The target, a DUF4123 domain-containing protein: MTMTQPSINAHFEMRRQQITLPTRLFAVVDALLFAEASDAPPLRRSNYSIALFDRTPDASLADHGPWLIDYAIAPGPIRRVLAELAAGPVGMSWLISAYSFERLAAELREHLDVRLPDGRTALFRFYDARIMPDIARVMSDAQRSQFFVATYDWLVEIDGRLTGVHPHA

The starting design, an 85-residue minibinder: SPPADLLGGPGGFHRPFILLRVVPRDEVEEATAEITAEARAEVRAFLPPDESLDDYEVEVTAKDSPNIDDDRVLLLAVVTRRPRR

Structure prediction before any mutation:
Amino acid sequence: MTMTQPSINAHFEMRRQQITLPTRLFAVVDALLFAEASDAPPLRRSNYSIALFDRTPDASLADHGPWLIDYAIAPGPIRRVLAELAAGPVGMSWLISAYSFERLAAELREHLDVRLPDGRTALFRFYDARIMPDIARVMSDAQRSQFFVATYDWLVEIDGRLTGVHPHA
Amino acid sequence: SPPADLLGGPGGFHRPFILLRVVPRDEVEEATAEITAEARAEVRAFLPPDESLDDYEVEVTAKDSPNIDDDRVLLLAVVTRRPRR
Repeated sequence: MTMTQPSINAHFEMRRQQITLPTRLFAVVDALLFAEASDAPPLRRSNYSIALFDRTPDASLADHGPWLIDYAIAPGPIRRVLAELAAGPVGMSWLISAYSFERLAAELREHLDVRLPDGRTALFRFYDARIMPDIARVMSDAQRSQFFVATYDWLVEIDGRLTGVHPHA
Repeated sequence: SPPADLLGGPGGFHRPFILLRVVPRDEVEEATAEITAEARAEVRAFLPPDESLDDYEVEVTAKDSPNIDDDRVLLLAVVTRRPRR
């Protein structure tokens, strides 16, 4: 008998039963890719949806940058596009966290900055789901602890399989 | 065009951004071309009307990492807007 890989909803329910603290499901999505999906509704700032570039040096790009979506309260059309993107070649990231929507957004905004070897700061595109498994592998233990502090799980779908980005995801 | 003063400067990217890939060592030349094209597509998506792709540089560096196999390298692409137009 062949075991079926769990969906994000099945995985989240399993985690909710394992974890006694608050457990919330979020998506990080590139707004440009979201807008390209068929039948995509507009992303608007709301109680379930916020542009991560807001209140950062990149705010002028916010409508086409990374957005955080509170999956539990997002409307059905939004959730359907997220599922479609998650299965696609560039993907999107699922985050399971104890944090409230606003606190998680604030934490993620701080992760948009990375220091280059030459001392300059640069935009870290952690919202590109394709790079996150590789990036987590090349991070030091201290860097992983700091970056993933706000999440129980950071997941991407690779080849139809839901994959944790770091070892304790 | 994007508002010029929201982040204290002209529209478009105000600071460098990076792209990263881990690739087999024998595929670095091909992967460099691919990551450069991805970087340019990202610039194009946010390009203000008064700029062109030629205003941006893509610098790709291949690096070893102790956290990946010896037969692989980390490609780091740093995209910057050229100084003073």

The site centered on target residues A122 to R125, where the binder's first strand and preceding loop paired with the backbone of target L123. Around this stretch, the target offered acidic D58 and D113 and nonpolar L61, I135 and V138. All structures and outcomes here were computed, and none was measured in an assay.

## Mutant 1

The replacements were P to D at position 2, L to F at 20 and E to R at 42. Binder P2 had no steady contact, L20 lay against target I135, and E42 formed a salt bridge with target R125. Predicted binding was lower, so the starting design remained the baseline.

Binder F20 still met target I135. R42 paired with target D128 but sat near target R125, suggesting a cost from charge repulsion.

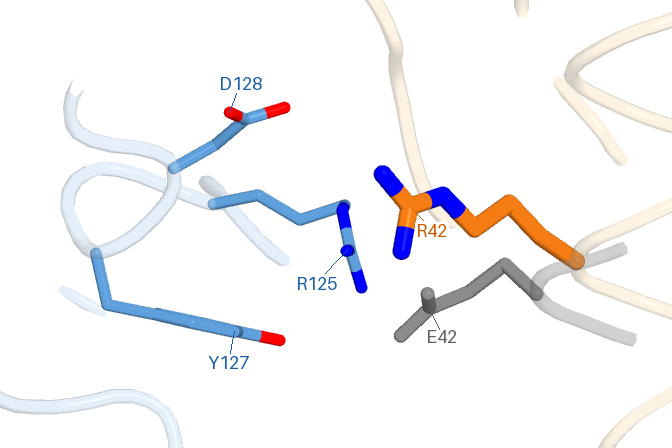
E to R at position 42, with the old side chain gray, the new one orange, and target R125, Y127 and D128 blue. Dashes in these pictures mark polar contacts in a single prediction; a bond that most other predictions lack is treated as absent in the text.

## Mutant 2

Next came E to D at position 38, S to N at 65 and R to Q at 72. Only S65 had touched the target, grazing its V138. The model suggested that this set favored complex formation, and it became the baseline.

Binder N65 rested on target V138 and hydrogen-bonded to its backbone, Q72 hydrogen-bonded to target R137, and D38 made no steady contact. Either new amide may have helped secure this edge.

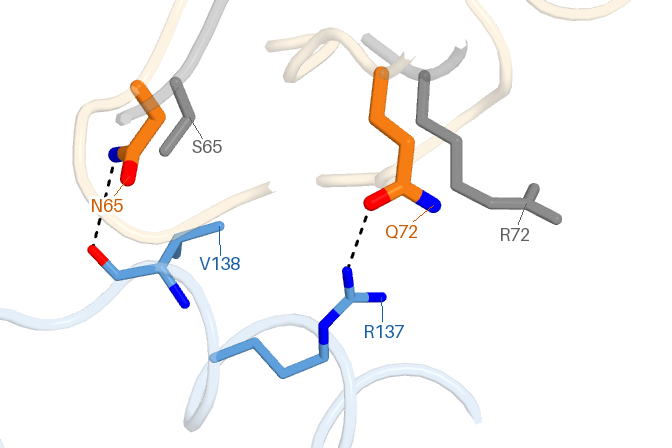
S to N at position 65 and R to Q at 72, with target R137 and V138.

## Mutant 3

This mutant combined F to L at position 17, I to T at 18 and N to L at 67. Strand residues F17 and I18 had covered target V114 and L123 to R125, while N67 bonded to the backbone of target V138 and M139. Scoring suggested much poorer binding.

No reliable pose emerged. Shrinking the strand's nonpolar surface and removing the loop's amide were both plausible costs.

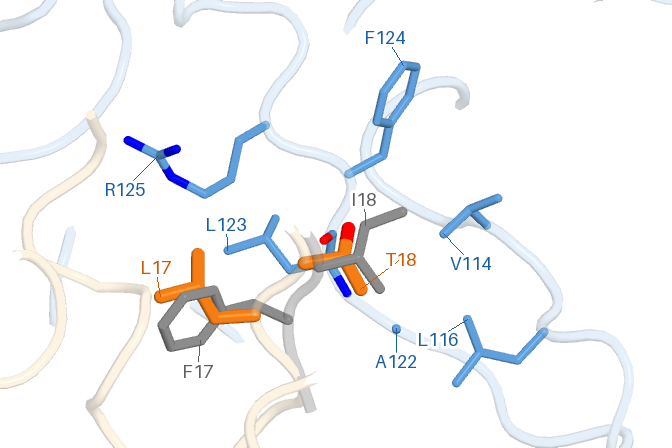
I to T at position 18 and F to L at 17, overlaid on the baseline pose, with target V114 and L123 to R125.

## Mutant 4

The replacements were H to F at position 14, R to V at 15 and T to V at 80. Binder H14 and T80 had hydrogen-bonded to target S60 and R120 respectively, and R15 bridged target D58 and D113. The predicted outcome was a large loss of affinity.

The binder's placement was uncertain, but none of these nonpolar side chains could have made the same bonds.

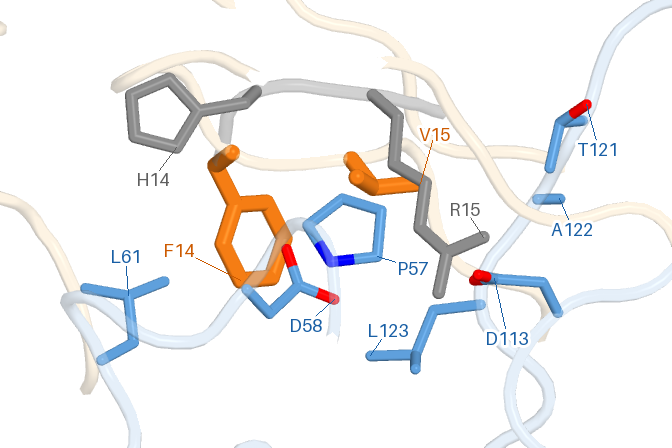
R to V at position 15 and H to F at 14, with target P57, D58 and D113.

## Mutant 5

Here F to W at position 17 joined N to M at 65 and Q to D at 72. Binder F17 had touched target L123 and R125, while N65 and Q72 held target V138 and R137. The mutant was a much weaker predicted hit than the baseline.

Binder W17 kept the same partners and D72 formed a salt bridge with target R137, but M65 lost the backbone bond and H14 released target S60. Those losses or tryptophan's bulk may have been responsible.

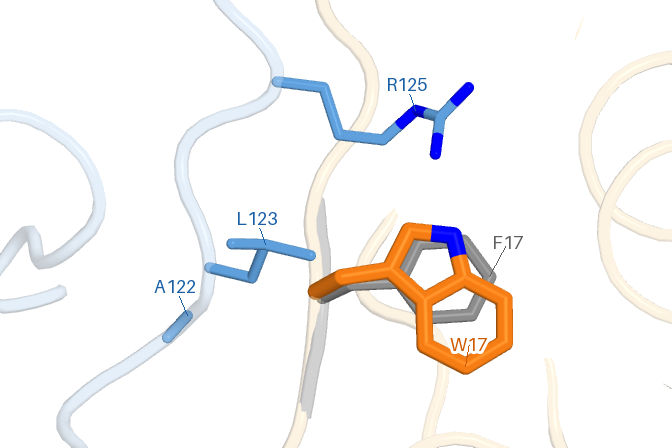
F to W at position 17, with target A122, L123 and R125.

## Mutant 6

This set was R to M at position 15, L to F at 19 and E to L at 42. Binder R15 and E42 had carried salt bridges, and L19 brushed target R125. The expected effect on affinity was detrimental.

Binder F19 and L42 lay against target R125 without balancing its charge, and M15 only grazed target T121. Nonpolar contact apparently could not replace the charge pairs.

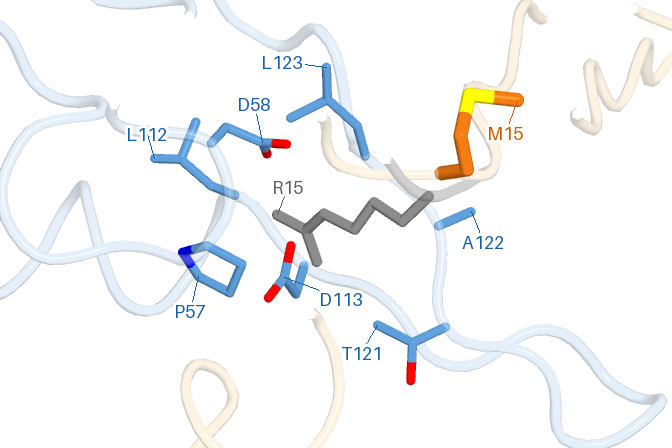
R to M at position 15, with target D58, D113 and T121.

## Mutant 7

Next were R to A at position 15, I to V at 18 and L to M at 20. Binder R15 had paired with the target's two aspartates, I18 touched target V114 and F124, and L20 met target I135. Computed binding was far lower.

Binder A15 reached only target A122, and M20 added target F124. V18 kept its backbone bond but shifted to target L116 and A122. The new packing probably could not offset the missing salt bridges.

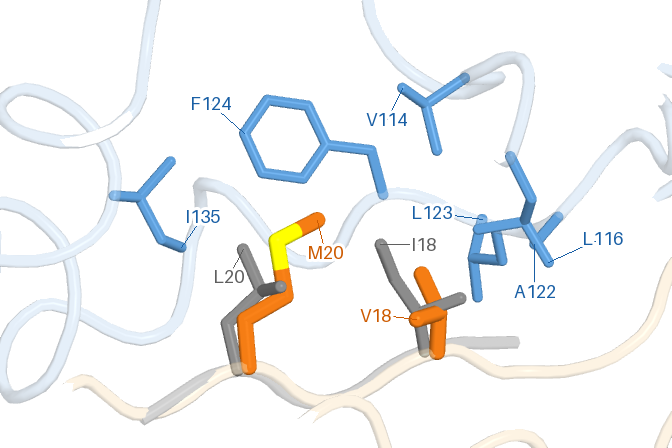
I to V at position 18 and L to M at 20, with target V114, L116, F124 and I135.

## Mutant 8

The replacements were R to Y at position 15, F to A at 46 and Q to R at 72. Binder R15 had held target D58 and D113, helix residue F46 covered target L61 and H64, and Q72 bonded to target R137. In the model, this set strongly disfavored complex formation.

The pose was unreliable, though tyrosine lacked the charge, and alanine the bulk, that the earlier contacts had used.

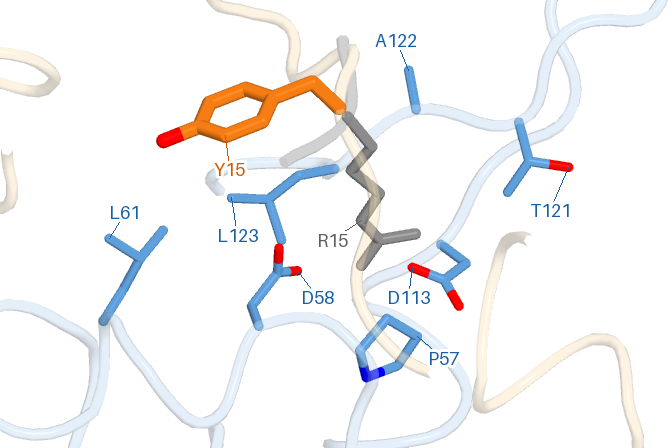
R to Y at position 15, with target D58, D113 and L123.

## Mutant 9

This mutant carried G to S at position 12, F to Y at 17 and F to V at 46. Binder G12 had skimmed target L61, F17 met target L123 and R125, and F46 covered target L61 and H64. Scoring pointed to much poorer predicted binding.

Binder S12 made only glancing contact and Y17 kept its partners. V46 no longer reached target L61, so lost helix packing was one likely cost.

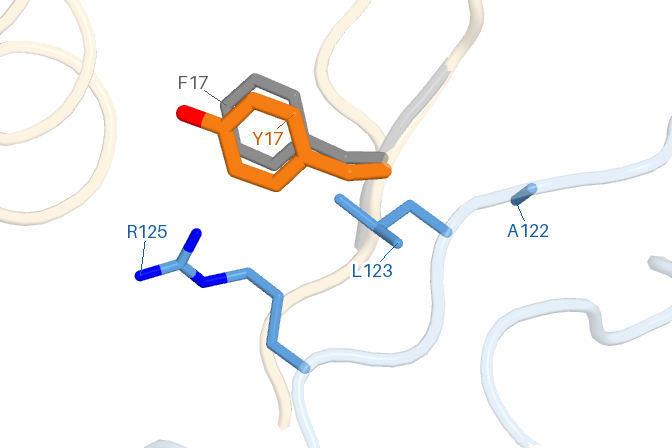
F to Y at position 17, with target A122, L123 and R125.

## Mutant 10

The binder's opening loop received P to K at position 2, P to G at 10 and H to K at 14. P2 had no steady partner, P10 brushed target S60 and L61, and H14 hydrogen-bonded to target S60. The prediction was a gain of affinity, and this mutant became the baseline.

Binder K2 had no steady contact, G10 grazed target S60, and K14 grazed target P57 and S60. These contacts did not explain the gain, but the histidine's bond appeared dispensable.

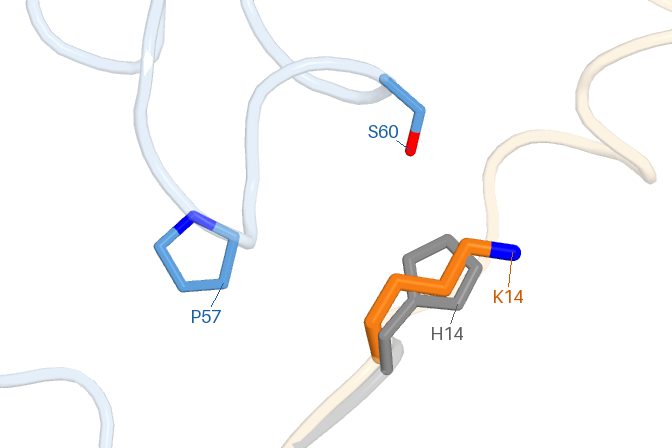
H to K at position 14, with target P57 and S60.

## Mutant 11

Next came F to I at position 13, V to Y at 22 and N to W at 65. Binder F13 had rested on target L61 and L123, V22 on target D134, and N65 on target V138. This was a far weaker modelled hit than the baseline.

No dependable pose resulted. The larger rings may have crowded the target helix, or the loss of binder F13 may have mattered.

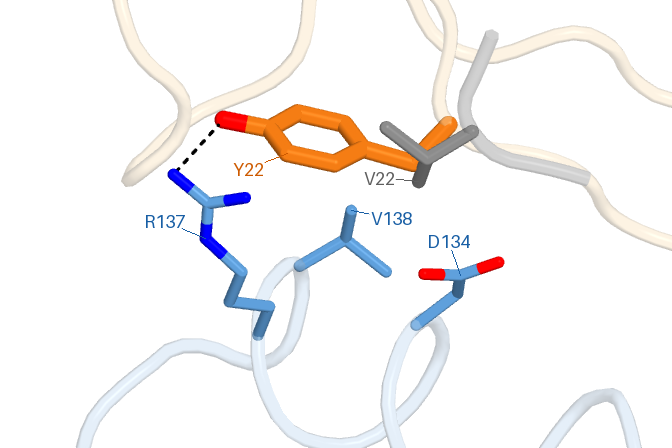
V to Y at position 22, with target D134, R137 and V138.

## Mutant 12

The replacements were K to R at position 14, R to Q at 15 and E to R at 42. Binder K14 had brushed target P57 and S60, while R15 and E42 made their salt bridges. The expected effect on affinity was strongly detrimental.

Binder Q15 had no steady contact, and R14 merely grazed target P57 and D58, so a neighboring arginine seemed a poor substitute. R42 again paired with target D128, but near positive target R125 and R130.

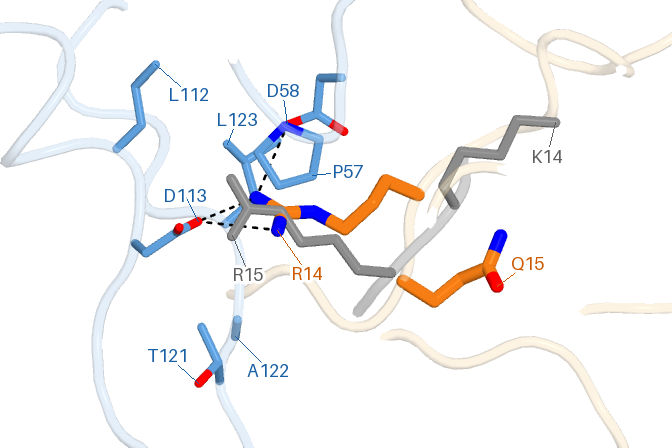
R to Q at position 15 and K to R at 14, with target P57, D58 and D113.

## Mutant 13

This set was I to N at position 18, V to H at 22 and I to Y at 68. Binder I18 had nestled against target V114 and F124, V22 met target D134, and I68 skimmed target R137 and V138. Predicted binding was much lower.

The binder could not be placed confidently. A polar asparagine plausibly suited the nonpolar patch poorly.

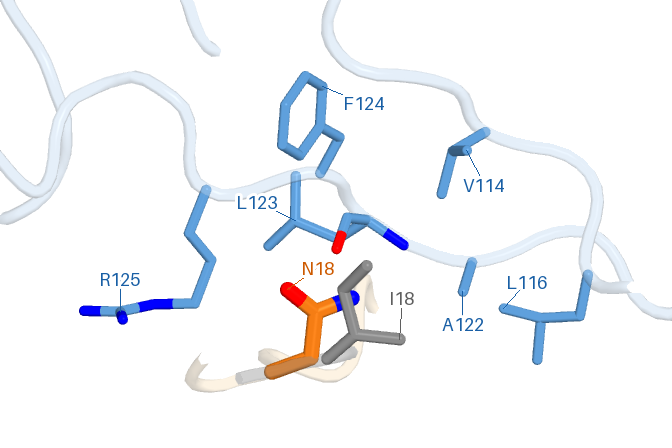
I to N at position 18, overlaid on the baseline pose, with target V114, L116 and F124.

## Mutant 14

Here R to T at position 15 accompanied P to M at 16 and N to S at 67. Binder R15 had bridged the target aspartates, while P16 and N67 bonded to the target backbone at L123 and M139 respectively. The set was predicted to disfavor complex formation strongly.

The pose was uncertain. Losing arginine's charge or proline's rigidity could have loosened the approach to the strand.

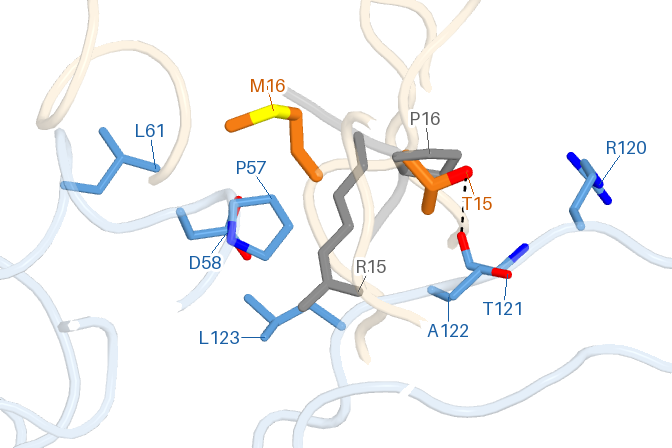
R to T at position 15 and P to M at 16, with target D58, A122 and L123.

## Mutant 15

The replacements were G to P at position 11, L to F at 20 and E to Q at 59. Binder G11 had grazed target S60 and L61, L20 met target I135, and E59 had no steady partner. Scoring suggested better binding, making this the baseline.

Binder P11 settled onto target S60 and L61, F20 spanned target F124 and I135, and A4 gained target E36, while Q59 stayed unengaged. Fuller packing and a stiffer loop probably helped. F20 had also appeared in mutant 1, which fared worse, so its own contribution remained unclear.

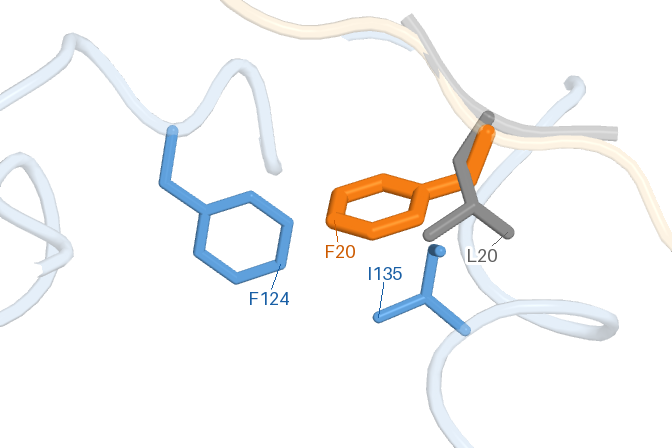
L to F at position 20, with target F124 and I135.

## Mutant 16

This mutant combined P to R at position 3, G to Q at 9 and F to L at 46. Binder P3 had touched target L33, G9 had no steady contact, and F46 covered target L32, L61 and H64. The predicted outcome was a large loss of affinity.

Binder R3 and Q9 found no steady partners, L46 only brushed target L32, and A4, L6 and I18 lost contacts. Packing along this flank seemed to have loosened.

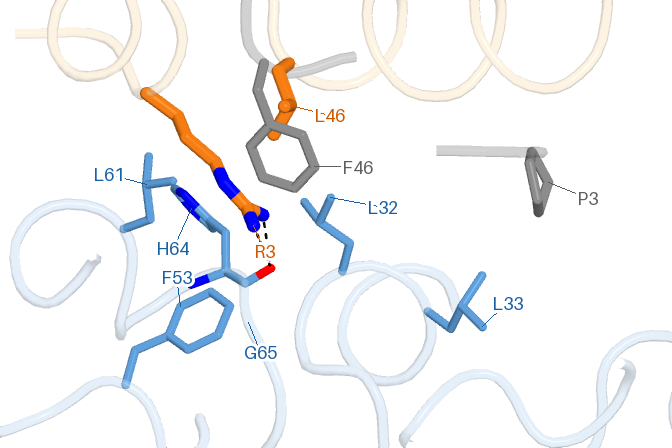
F to L at position 46 and P to R at 3, with target L32, L33, L61 and H64.

## What the predictions favored

The best design was mutant 15, which also carried the replacements of mutants 2 and 10 and was predicted to bind far better than the start: SKPADLLGGGPGFKRPFILFRVVPRDEVEEATAEITADARAEVRAFLPPDESLDDYEVQVTAKDNPNIDDDQVLLLAVVTRRPRR

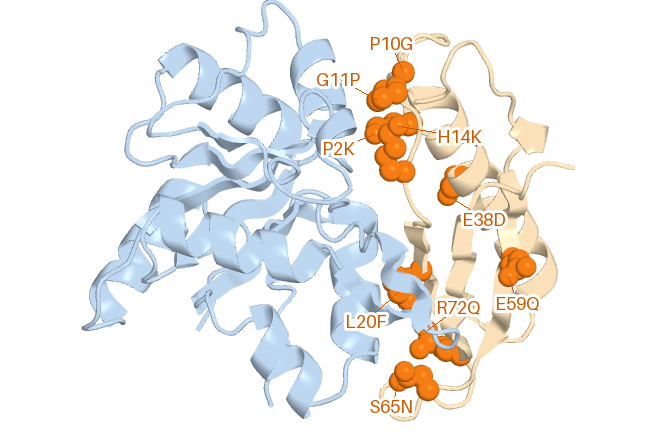
The final complex, with the target pale blue, the binder pale orange and side chains differing from the start as orange spheres.

Because replacements came in groups, each position's role was an inference. The predictions favored backbone pairing of binder P16 and I18 with target L123, flanked by matched charges: arginine at 15 for target D58 and D113, and glutamate at 42 for target R125. They favored nonpolar packing from isoleucine at 18, phenylalanine at 17 and 46, and more tentatively from binder P11, F13 and F20. Asparagines at 65 and 67 suited the target backbone around V138.

The changes to avoid were removing binder R15, making position 42 positive or nonpolar, shrinking 46, and making 18 smaller or polar. Every mutant carrying one of these had lower predicted binding.